Target, a thiamine phosphate synthase/TenI domain-containing protein from Rhodospirillales: MSAGIAAECLAVKRRHKSRLPNLWLLTDQQRCPNPLAAILRLPRHGRAGVLIRHHLPPDQRSTIIRLCHARGIALVIAGATESGAHLRGGRWHDARRPRRGLLTASAHNQIELQNAMRRHVDLVFLSPAFATSSHPGARPLGSVRWARLARSIKLPVLALGGIQPRSLRRLGRFCAGAGGIGLFNATED

Starting design, a 67-residue minibinder: RKKYSKKELKKMRKIVSKFLKMIAKKFKKGESFDLKNFSPSEQKLFKKAMKLIEKNDAFDEYLEKNR

Modelled complex:
Amino acid sequence: MSAGIAAECLAVKRRHKSRLPNLWLLTDQQRCPNPLAAILRLPRHGRAGVLIRHHLPPDQRSTIIRLCHARGIALVIAGATESGAHLRGGRWHDARRPRRGLLTASAHNQIELQNAMRRHVDLVFLSPAFATSSHPGARPLGSVRWARLARSIKLPVLALGGIQPRSLRRLGRFCAGAGGIGLFNATED
Amino acid sequence: RKKYSKKELKKMRKIVSKFLKMIAKKFKKGESFDLKNFSPSEQKLFKKAMKLIEKNDAFDEYLEKNR
């Protein structure tokens, strides 16, 4: 994990009153098919979370569950309920609140933010905050619109998409943290 | 918190280093991470490293020094 990202996430925690993890690893099959190494680089003891957004073989899933539990890393596996749940666009696809762990949501606009708020999720990933090479030509929200959207709901809102240490500061006091896959790539030690 | 001798810490660091190299190799190739496809020696290393990670702050110390 980059030292700059970790320092900026700590600064976000001081500005925002959320007690939830403020640094999130989000996975997918193409860019992070085996997140184990990235998880091992995350800070322990409630400072970080992981959202698994793709299928994991059973042995790998079991290993990740044990690892996150042992290290105090929040874990959400999309499509499962034993380790939290995730609502794409703030909508249920399984229609169940998890008995354990966090309920998270993704959102890209005001409608999806409102969906997440109606479902009483614990936190929302609002994307795309900034331009990213993963989605060339996609129009990012930018810091002003991102902040306005995050202000519009009474939930912790985390930034996703094109996040760098400097750009994270530009999101202001309504930013509860950041997530991404790229946070752990070329800038990692 | 349990303290380990310098000799014990050195042994643990070797296990962790081999484990991280194995994971980095698998991760670089984009391979699906399925223990059934690991050699017997790779499976043994994986299990040994996981036990250290789950019970031992020395592994976390290693990660901090080698970030």

The target site combines hydrophobic residues (Leu36, Leu40, Leu67), polar and acidic ones (Asn34, Asp59, Gln60, Thr63) and arginines (Arg41, Arg44, Arg66, Arg71). The starting design has no reliably modelled position on it. All structures and binding effects here are model predictions, so experiments might show otherwise. Each mutant is compared with the template, the best design so far, and every substitution is in the binder.

Q: What does Ile53→Glu do in the second helix?

A: It is predicted to impair binding and is dropped. Neither version docks convincingly, so contacts cannot explain the loss.

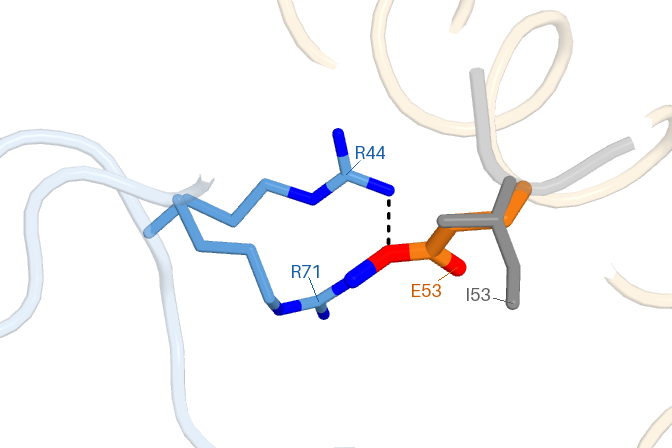
Ile53→Glu overlaid near target Arg44 and Arg71, with the old side chain gray, the new one orange and target residues blue. Throughout, dashed lines are the polar contacts of just the one model drawn; the discussion ignores those that don't recur across predictions.

Q: What about Arg67→Gln, at the C-terminus?

A: Removing this charge is predicted to be tolerated, without benefit. Placement remains uncertain, and the template stays.

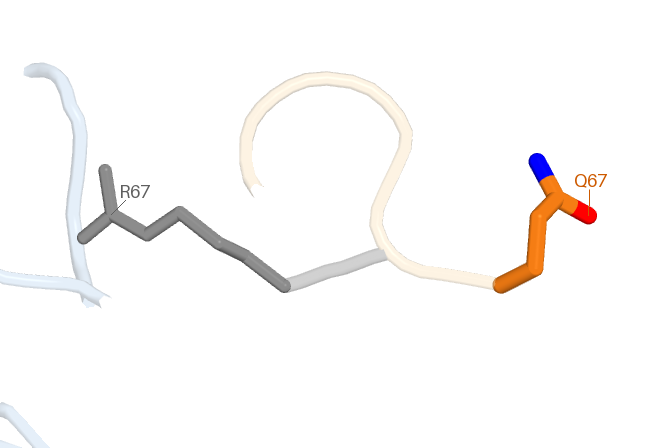
Arg67→Gln in overlay, with no target residue close enough to draw.

Q: How does Phe27→Gln/Phe33→Met/Phe59→His fare?

A: The combination is predicted to diminish binding and is discarded. It replaces three hydrophobic rings, but without a dependable pose or separate mutants, no single substitution can be blamed.

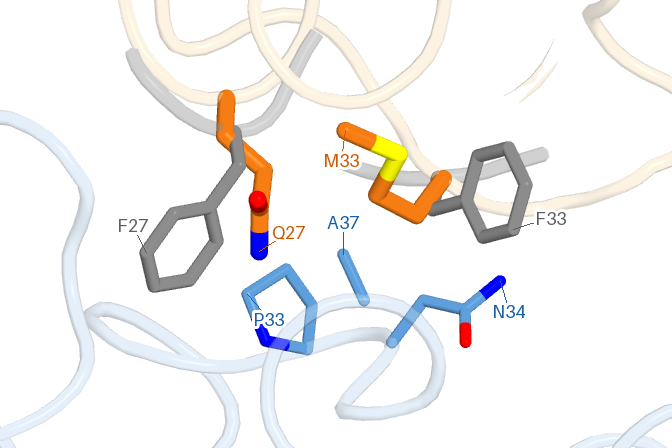
Phe27→Gln/Phe33→Met overlaid near target Pro33, Asn34 and Ala37.

Q: What follows from Phe33→Ile, in the loop between the helices?

A: This branched aliphatic side chain is predicted to be damaging, so Phe33 stays. The binder still finds no clear position, leaving the cause unknown.

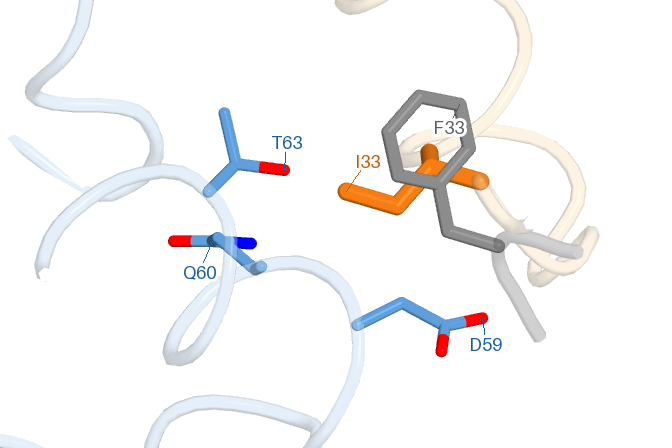
Phe33→Ile overlaid near target Asp59, Gln60 and Thr63.

Q: What is the effect of Lys25→Asp/Phe33→Trp/Leu35→Ile?

A: It is predicted to boost binding greatly, and this mutant becomes the template. A defined pose appears, with Trp33 lying against target Asn34, Leu36, Gln60 and Thr63 and its backbone hydrogen-bonding to target Asp59. Asp25 and Ile35 make no consistent contact. The broad indole ring may suit this mixed polar and hydrophobic surface, although this mutant alone cannot apportion the credit.

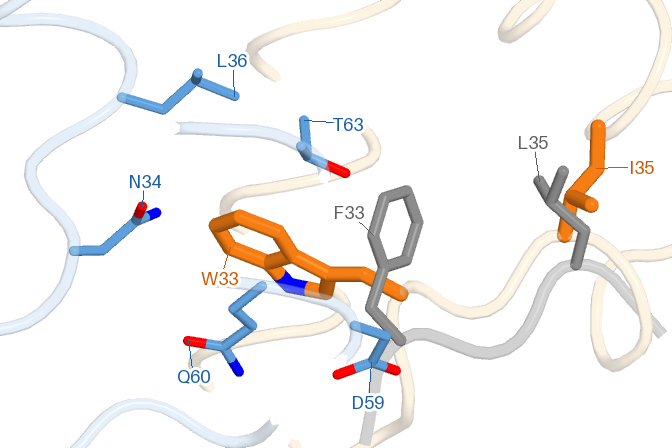
Phe33→Trp/Leu35→Ile overlaid near target Asn34, Leu36, Asp59, Gln60 and Thr63.

Q: How does Leu63→Arg behave in the C-terminal loop?

A: It is predicted to be advantageous and joins the template. Leu63 has no lasting contact, and Arg63 only grazes target Pro43, which hardly explains the gain. A charged side chain may simply suit an exposed position better.

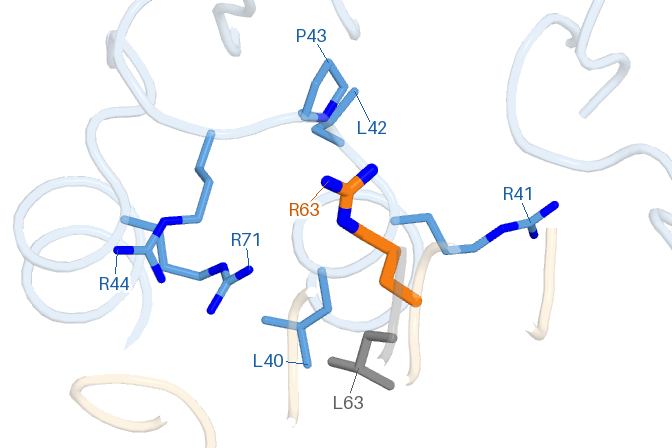
Leu63→Arg beside the target's Leu40 to Arg44 stretch and Arg71.

Q: What happens with Asp34→Asn, next to Trp33?

A: Predicted binding is essentially unchanged, and Asp34 stays. Its backbone hydrogen bond to target Asp59 gives way to a faint contact from the new asparagine, while binder Arg63 gains a hydrogen bond to the backbone of target Arg41. These changes may offset each other.

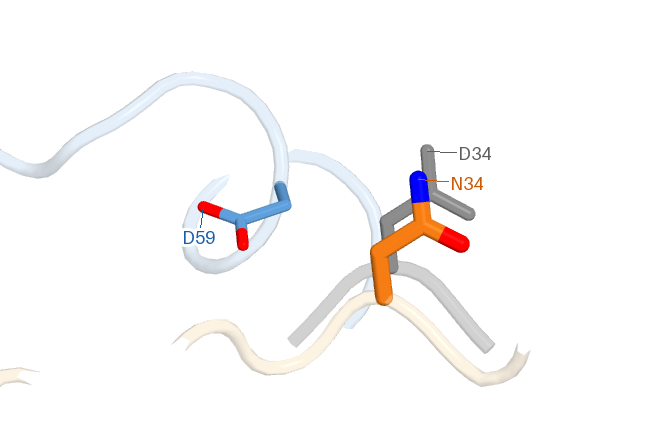
Asp34→Asn beside target Asp59.

Q: What does the reversion Trp33→Phe do?

A: It is predicted to destabilize the complex severely, so Trp33 is retained. Tryptophan covers target Asn34, Leu36, Asp59, Gln60 and Thr63, whereas phenylalanine leaves the binder without a reliable pose. This isolates Trp33 as essential to the earlier gain. Phenylalanine is smaller and has no ring NH, and either difference could matter.

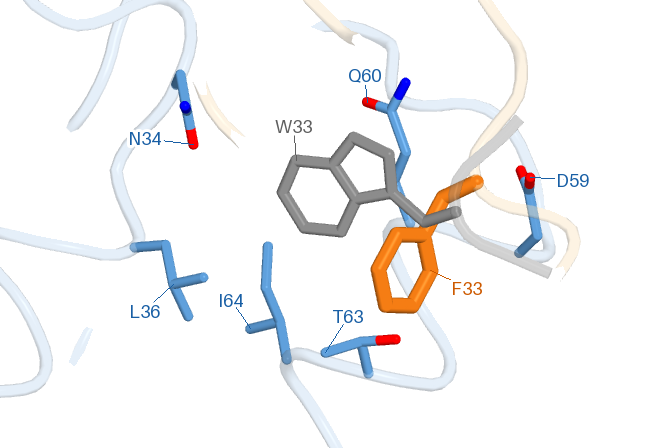
Trp33→Phe laid onto the template's pose, with target Asn34, Leu36, Asp59, Gln60, Thr63 and Ile64.

Q: How does Asp57→Pro, just after the second helix, turn out?

A: It is predicted to improve binding and is carried forward. Neither residue engages the target consistently, but contacts appear elsewhere: binder Trp33 reaches target Ile64, binder Tyr62 rests on target Leu40, and the backbone of binder Phe59 hydrogen-bonds to target Arg71. Proline restricts backbone motion, so it may hold the tail in a useful shape.

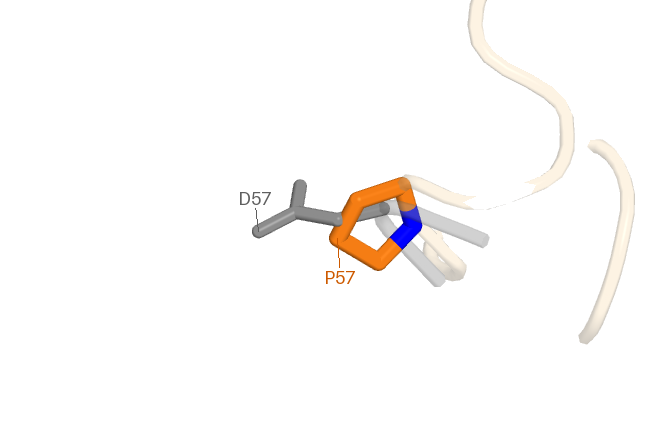
Asp57→Pro, with no target residue close enough to draw.

Q: What comes of Val16→Phe in the first helix?

A: The mutant is predicted to impair binding strongly and is rejected. Val16 brushes target Leu40, while Phe16 makes no stable contact and the binder shifts. Binder Leu20 loses target Leu36 and Leu40, and binder Phe19 moves from Leu36 to Leu40. Binder Trp33 gains a hydrogen bond to target Asn34, but binder Asp34 comes close to the like charge of target Asp59. The ring probably demands more room than this position offers.

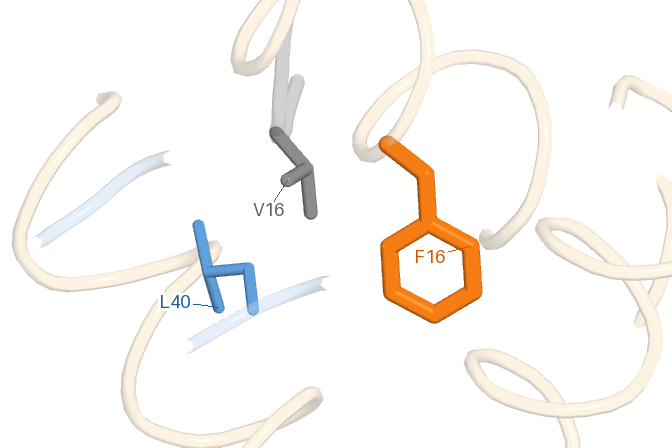
Val16→Phe with target Leu40.

Q: What is the result of Ala24→Glu/Trp33→His/Ile53→Tyr?

A: Together these are predicted to be highly damaging, and none is kept. In the template, Ala24 just reaches target Asn34, Trp33 spans its usual patch, and Ile53 sits against target Leu40 and Leu67 with a backbone hydrogen bond to target Arg71. The mutant has no dependable pose. Losing tryptophan could suffice, given the phenylalanine result, but the other substitutions may contribute.

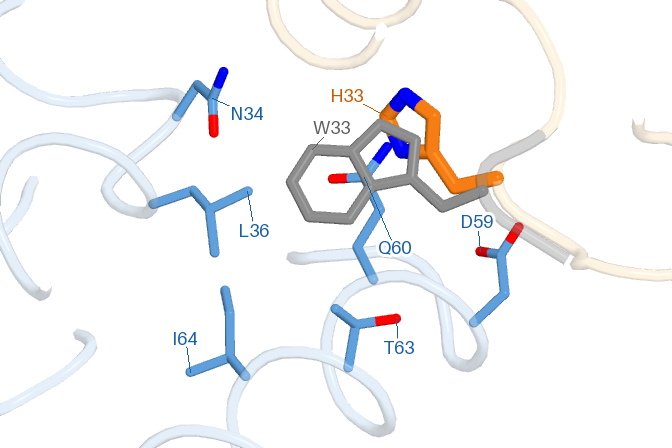
Trp33→His laid onto the template's pose, with target Asn34, Leu36, Asp59, Gln60, Thr63 and Ile64.

Q: What does Asp60→Glu do in the C-terminal loop?

A: It is predicted to diminish binding sharply, so Asp60 remains. Aspartate forms a salt bridge with target Arg44 and a backbone hydrogen bond to target Arg71. Glutamate loses both, though it still touches Arg44 and hydrogen-bonds to that residue's backbone. Binder Tyr62 also trades target Leu40 for target Ala6, and binder Trp33 leaves target Ile64. The charge is identical, so the extra methylene probably spoils the geometry.

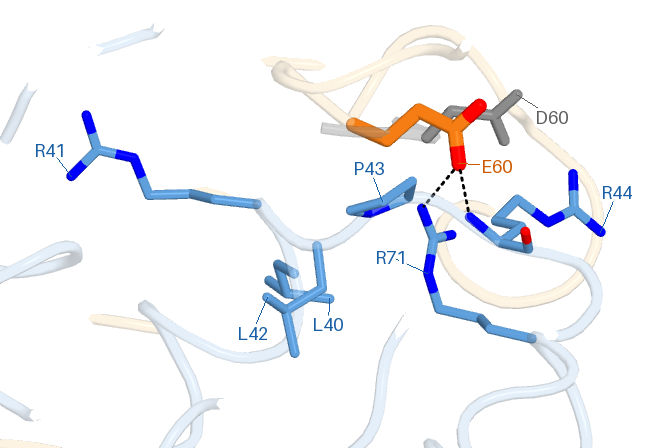
Asp60→Glu overlaid beside the target's Leu40 to Arg44 stretch and Arg71.

Q: How does Glu54→Gln fare in the second helix?

A: A large destabilization of the complex is predicted, and the template stands. Glu54 forms a salt bridge with target Arg66, touches target Ala70 and makes a backbone hydrogen bond to target Arg44. Gln54 keeps only the Ala70 contact. Binder Met50 gains target Leu67, while binder Tyr62 loses target Leu40. Because glutamine is almost the same shape, the missing charge is the likely cause.

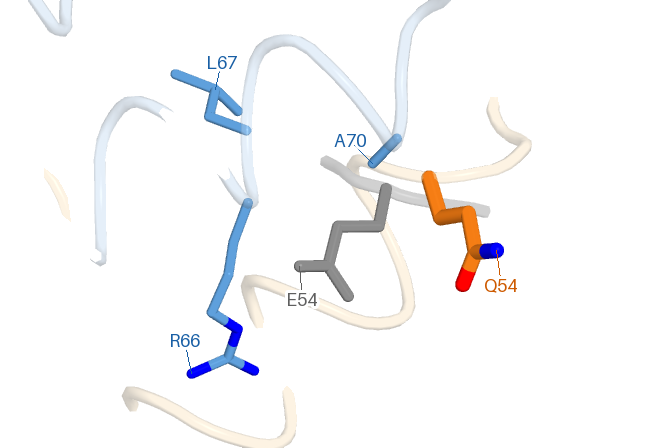
Glu54→Gln with target Arg66, Leu67 and Ala70.

Q: What about Arg67→Lys, at the C-terminus?

A: It is predicted to be tolerated but brings no gain, so it is not adopted. Arg67 has no persistent contact, and Lys67 only skims target Glu188 and Asp189. As with glutamine earlier, this end of the binder seems to matter little.

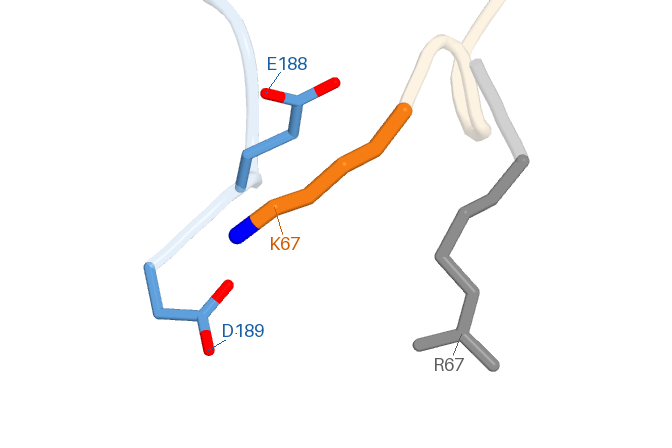
Arg67→Lys overlaid near target Glu188 and Asp189.

Q: What happens with Glu54→Leu?

A: Leucine is predicted to impair binding severely and is set aside. It keeps contact with target Ala70 but loses the Arg66 salt bridge and the hydrogen bond to Arg44. Polar and hydrophobic neutral replacements thus fare alike, supporting a need for negative charge.

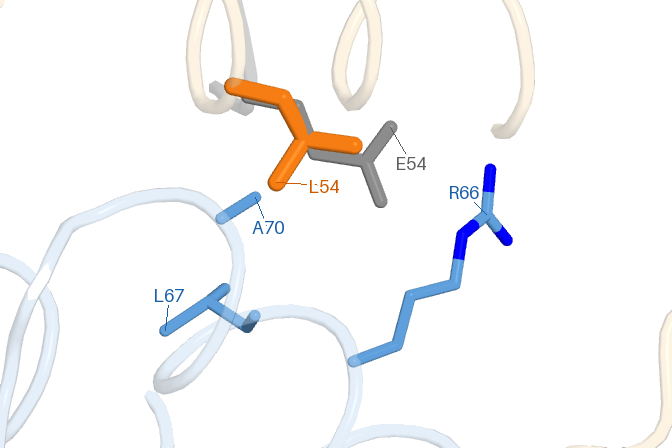
Glu54→Leu with target Arg66, Leu67 and Ala70.

Q: What does Ile23→Asn do in the first helix?

A: It is predicted to stabilize the complex and enters the template. Ile23 only leans on target Leu36, while Asn23 keeps that contact and adds hydrogen bonds to target Asn34 and Gln60. Binder Phe27 gains target Leu56, and binder Met50 gains target Thr63. Binder Trp33 gives up its packing against target Asn34, Thr63 and Ile64 but now hydrogen-bonds to Thr63. An amide probably fits here because it can pair with the amides bordering Leu36.

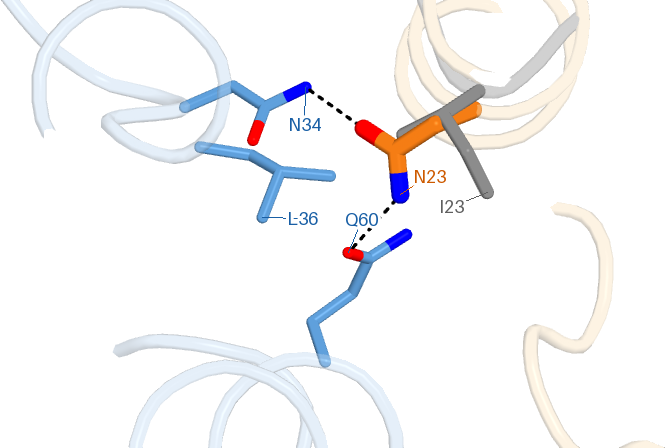
Ile23→Asn with target Asn34, Leu36 and Gln60.

The best design carries Ile23→Asn/Lys25→Asp/Phe33→Trp/Leu35→Ile/Asp57→Pro/Leu63→Arg. It has a confidently modelled interface and is predicted to bind far better than the starting design.

Final sequence: RKKYSKKELKKMRKIVSKFLKMNADKFKKGESWDIKNFSPSEQKLFKKAMKLIEKNPAFDEYREKNR

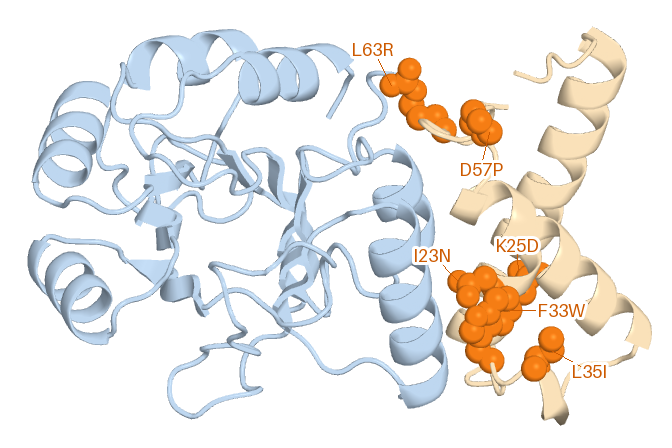
The final complex, with the target pale blue, the binder pale orange and side chains that differ from the start as orange spheres.

For this target, the predictions favor a hydrophobic center with well-placed polar partners around it. Binder Phe19, Leu20, Ile53 and Tyr62 cover target Leu36, Leu40 and Leu67, with Phe27 and Met50 extending the packing. On one side, the models favor tryptophan at binder position 33, against target Asp59, Gln60 and Thr63, and asparagine at 23, pairing with target Asn34 and Gln60. On the other, they favor glutamate at 54 for target Arg66 and the shorter aspartate at 60 for target Arg44. Pro57 and Arg63 appear to help indirectly, while position 67 is permissive. The predictions argue against shrinking Trp33, putting a bulky ring at 16, neutralizing Glu54 or lengthening Asp60.